Engineer: What surface does this minibinder cover on citrate lyase holo-[acyl-carrier protein] synthase from Loigolactobacillus rennini?

The target sequence is MSEQAVLNGPAITLMEMLAARDQRVARQKELLITYPQTSLISVTLRVPGPVKTGTQIHGVFKQLLADLLTQFKATLVFHEAQQLATGDLAFLVVTQPPRQLKQQLLHYEQQHRFCLLCDFDVVYLAAGQLQQVSRRELGIAPRRCLVCGGDAKVCSRTRKHGIKAVQQAVATIVQGGFS

The starting binder is QEFTPEEEERLERMLEEYYRYYERQKDRYRRLNGGGGDDDYLDKIEEDIFDFLFAYQSELRRR

Analyst: It spans a largely nonpolar patch around target Leu14 and Pro50, and a basic stretch including Arg21, Lys153 and Arg157. The binder's second helix makes most of the contacts. All structures and rankings here come from computation, with no affinities measured.

Engineer: What does the first candidate, F50L/F52K, do?

Analyst: It ranks lower than the start, with no reliable placement on the target. Binder Phe50 originally rests against target Arg157, and Phe52 against Ile12, Leu14, Pro50 and their neighbours. Burying lysine's charge there is plausibly costly, though the edits aren't separated.

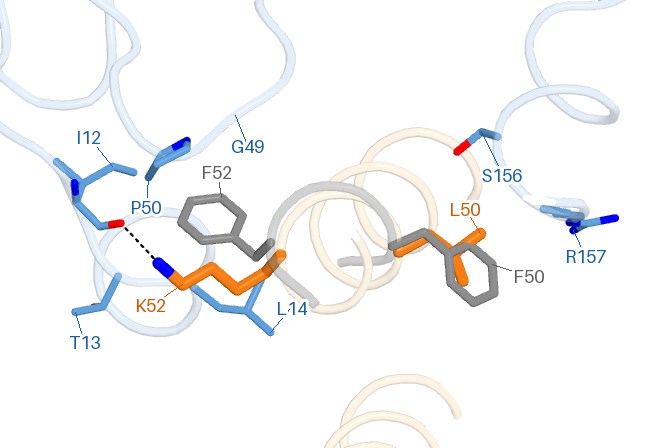
F50L/F52K near target Leu14, Pro50 and Arg157, with old side chains gray, new ones orange and target residues blue. Throughout, dashed lines are the polar contacts of just the one model drawn; the text goes by what most predictions agree on, which may be fewer bonds.

Engineer: And F52Y/F54L?

Analyst: The ranking holds about level, so the start remains the current lead. Binder Tyr52 keeps most of the ring's packing and hydrogen-bonds to the backbone of target Ile12. Binder Leu54, like the phenylalanine, meets target Arg159 and Ile163, but loses Gly162.

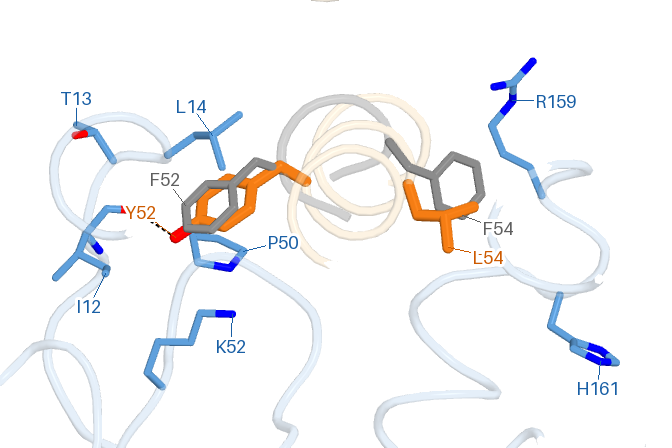
F52Y/F54L beside target Ile12, Pro50 and Arg159.

Engineer: What about E17L/E46N/E47I?

Analyst: There is little change, and the edits are dropped. Binder position 17 contacts target Met15 either way. Binder Asn46 gives up glutamate's salt bridge to target Arg157, while Ile47 turns a glancing contact with target Lys153 into packing. These may offset each other.

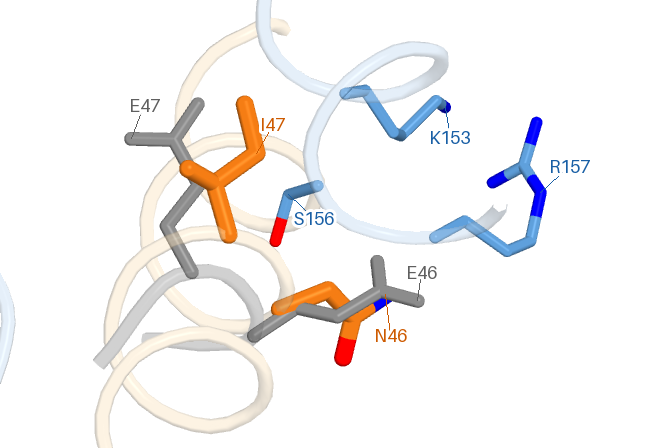
E46N/E47I with target Lys153, Ser156 and Arg157.

Engineer: How does F52M fare?

Analyst: It ranks about the same and isn't kept. Methionine loses target Met17 and Lys52 but still covers Ile12, Thr13, Leu14 and Pro50, suggesting that a flexible nonpolar chain can replace the ring.

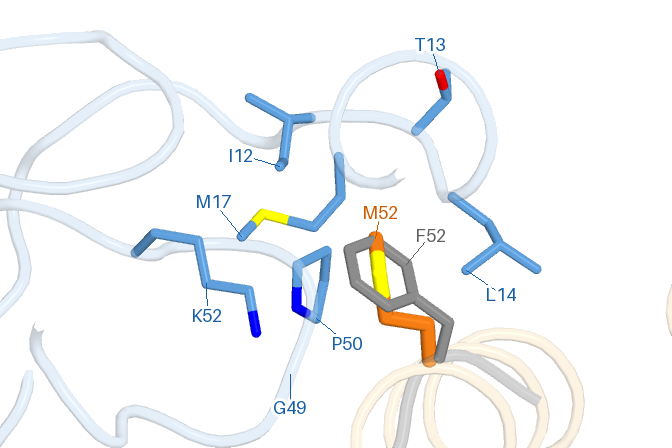
F52M among target Ile12, Thr13, Leu14 and Pro50.

Engineer: And Y41W/I45P?

Analyst: The modelled interface deteriorates, leaving no trustworthy pose, so the start stands. Binder Tyr41 only brushes target Val25 and Gln132, while Ile45 lies against target Arg21. Proline lacks the backbone hydrogen a helix needs and may distort the second helix, although tryptophan's bulk could also contribute.

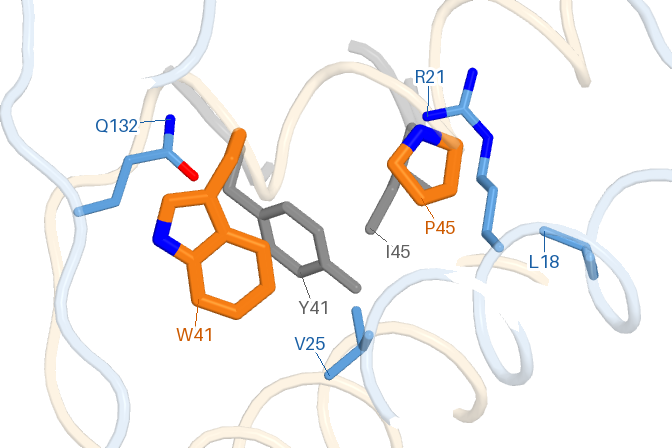
Y41W/I45P near target Arg21, Val25 and Gln132.

Engineer: What happens with D51S/F54L?

Analyst: The modelled interface improves, making this the current lead. Binder Ser51 keeps aspartate's contact with target Pro48 and adds a hydrogen bond to the Gly49 backbone. A small, neutral hydroxyl may suit that loop better than a charge. Binder Leu54 again meets target Arg159 and Ile163. Neither edit appears alone, so they share the credit.

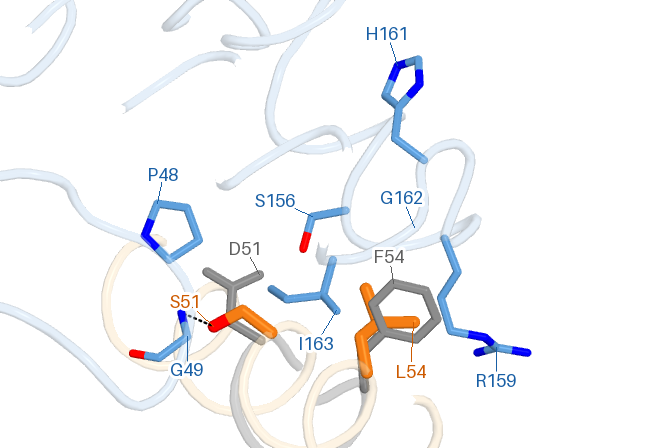
D51S/F54L with target Pro48, Gly49, Arg159 and Ile163.

Engineer: Where does Y21N/E46I land?

Analyst: About level with the current lead, which stays. Binder Asn21 contacts target Met15 and Leu18 but lacks tyrosine's hydrogen bonds to Leu18 and Asp22. Binder Ile46 forfeits the bridge to target Arg157. Fresh packing elsewhere, including binder Gln25 on target Leu18, may compensate.

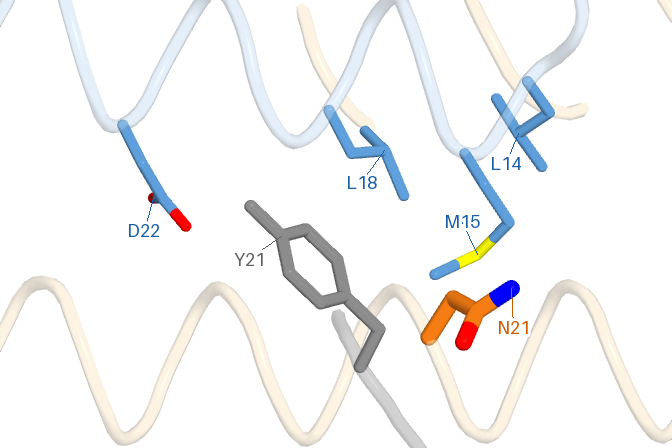
Y21N beside target Met15, Leu18 and Asp22.

Engineer: And N33R/F52Y?

Analyst: The ranking barely moves, and neither edit is retained. Binder Asn33 skims target Leu130, Gln131 and Gln132, and arginine finds no stable partner. Binder Tyr52 again bonds to the backbone of target Ile12, without evident benefit.

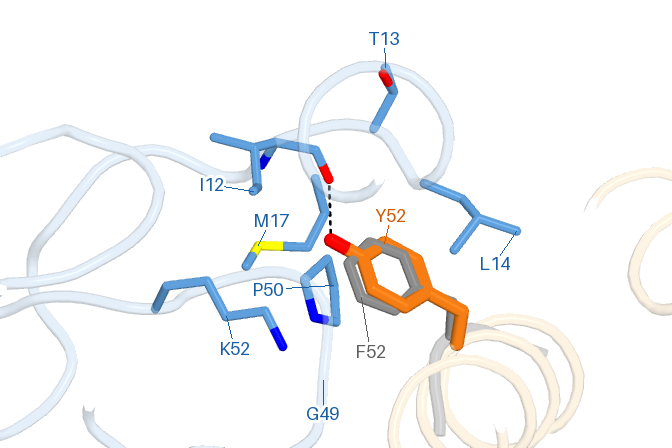
F52Y near target Ile12, Leu14 and Pro50.

Engineer: What comes of G37Q/E46Q/L54I?

Analyst: No appreciable change, so the current lead holds. Binder position 37 stays peripheral, and Ile54 adds target Gly162 to leucine's contacts. Neutral binder Gln46 loses the bridge to target Arg157. That bridge looks dispensable, since candidates with asparagine, isoleucine or glutamine here all keep their rank.

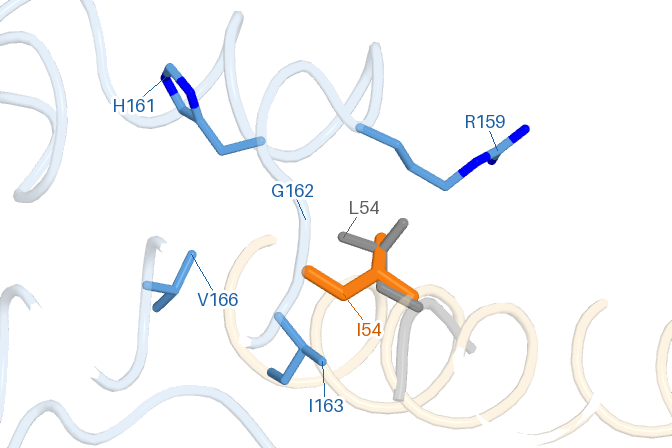
L54I against target Arg159, Gly162 and Ile163.

Engineer: How about D40H/F50L?

Analyst: This candidate ranks much the same and is set aside. Binder His40, like aspartate, packs and hydrogen-bonds with target Arg135. Binder Leu50 keeps target Ser156 and Arg157 but loses Arg159. Its tolerance here points toward F52K as the first candidate's problem, albeit in a different background.

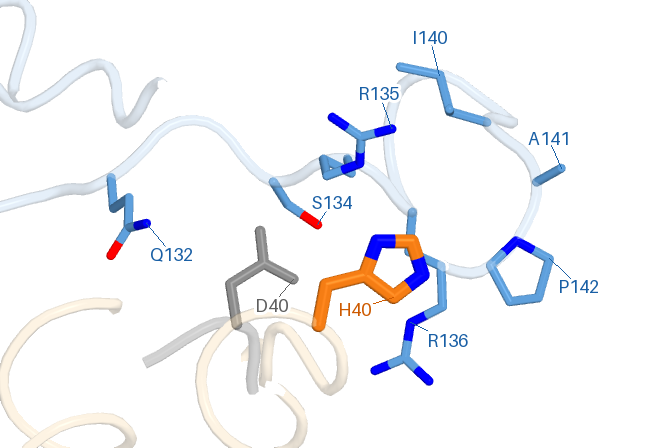
D40H near target Ser134, Arg135 and Arg136.

Engineer: And N33F/G37A/F52Y?

Analyst: It ranks higher and becomes the current lead. Binder Phe33 settles against target Val25, Leu130 and Gln132, offering nonpolar surface where asparagine hardly reaches. Binder Ala37 adds a methyl against target Gln132, and Tyr52 bonds to the backbones of target Ile12 and Thr13. Earlier F52Y candidates stay level, so the loop edits are likely contributors, though neither is isolated.

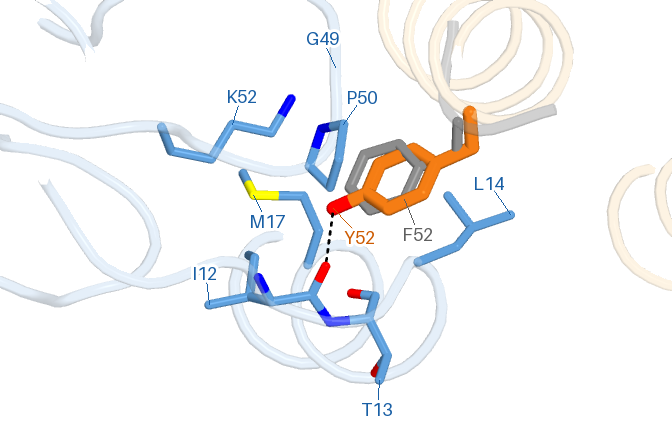
F52Y with target Ile12, Thr13, Leu14 and Pro50.

Engineer: What does L32I/D39K do?

Analyst: The modelled interface improves, and both edits carry forward. Binder position 32 trades packing on target Val25 for a backbone-to-backbone hydrogen bond with Leu130. Binder Lys39 loses aspartate's salt bridge to target Arg136 and has no steady partner. Binder Tyr41 gains contacts with target Arg21 and Asp22, but Asp40 loses others, so the contacts don't clearly explain the gain.

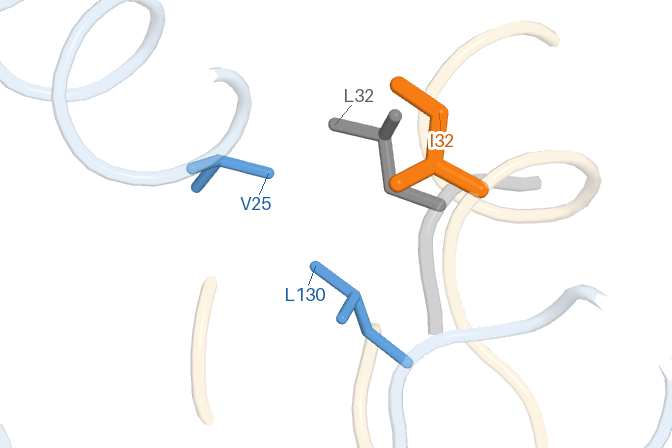
L32I beside target Val25 and Leu130.

Engineer: And L53F?

Analyst: This single edit ranks higher, giving a new current lead. Binder Leu53 only grazes target Arg159, whereas phenylalanine packs against it, and a flat ring suits arginine's broad, charged face. Shifts elsewhere may also matter: the first helix gains packing on target Leu14, Leu18 and Asp22, while binder Ile32 and Ala37 lose contacts.

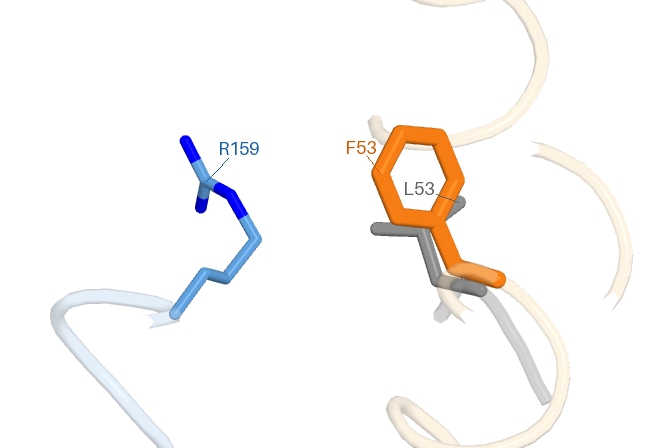
L53F beside target Arg159.

Engineer: What about R28I/Y52Q?

Analyst: The modelled interface deteriorates, so both are discarded. Binder Ile28 loses arginine's salt bridge to target Asp22 and finds no replacement. Binder Gln52 retains only target Pro50, giving up tyrosine's broad packing and its bond to Ile12. Glutamine is probably too polar for this patch, but either loss could be responsible.

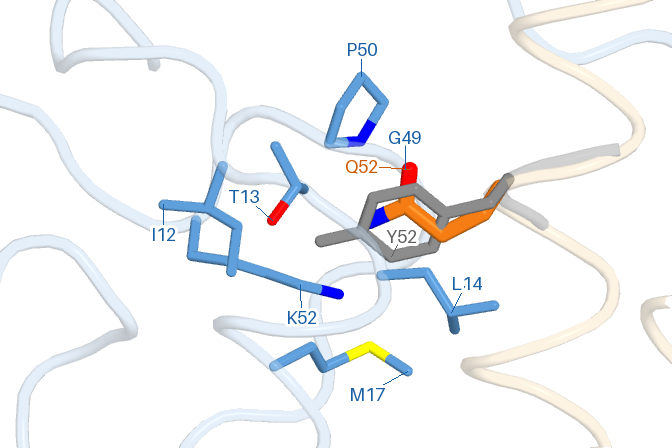
Y52Q near target Ile12, Leu14 and Pro50.

Engineer: And F50N?

Analyst: The ranking is essentially unchanged, and the current lead stays. Binder Phe50 has no persistent contact in this background. Asparagine meets target Ser156 and hydrogen-bonds to Arg159, but the first helix sheds packing, perhaps cancelling any benefit.

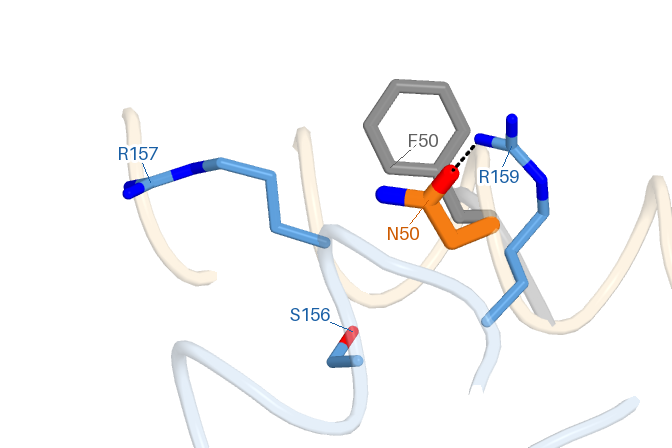
F50N with target Ser156, Arg157 and Arg159.

Engineer: Which design is best overall?

Analyst: The one carrying L32I/N33F/G37A/D39K/D51S/F52Y/L53F/F54L. It ranks far higher than the start, with a confidently predicted interface.

Its sequence is QEFTPEEEERLERMLEEYYRYYERQKDRYRRIFGGGADKDYLDKIEEDIFSYFLAYQSELRRR

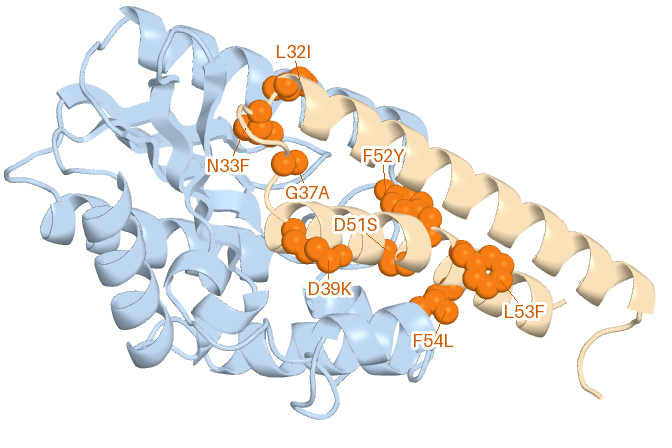
The whole final complex, with the target pale blue, the binder pale orange and side chains that differ from the start as orange spheres.

Engineer: So what does this target want from a binder?

Analyst: The predictions favor a large, mostly nonpolar side chain at binder position 52, between target Leu14 and Pro50; phenylalanine, tyrosine and methionine all serve. They also favor a ring at 53 against target Arg159. As parts of combined edits, they support serine at 51 beside target Gly49, an aliphatic residue at 54 against target Ile163, and phenylalanine at 33 against target Val25 and Leu130.

The best model also pairs binder Asp43, Glu47 and Asp48 with target Lys153, Arg46 and Arg21, respectively, and binder Arg28 and Lys44 with target Asp22 and Asp121, though none of these bridges is tested alone. Binder positions 46 and 50 look tolerant. The predictions argue against lysine or glutamine at 52 and proline within the second helix, with the caution that each appears only alongside another edit.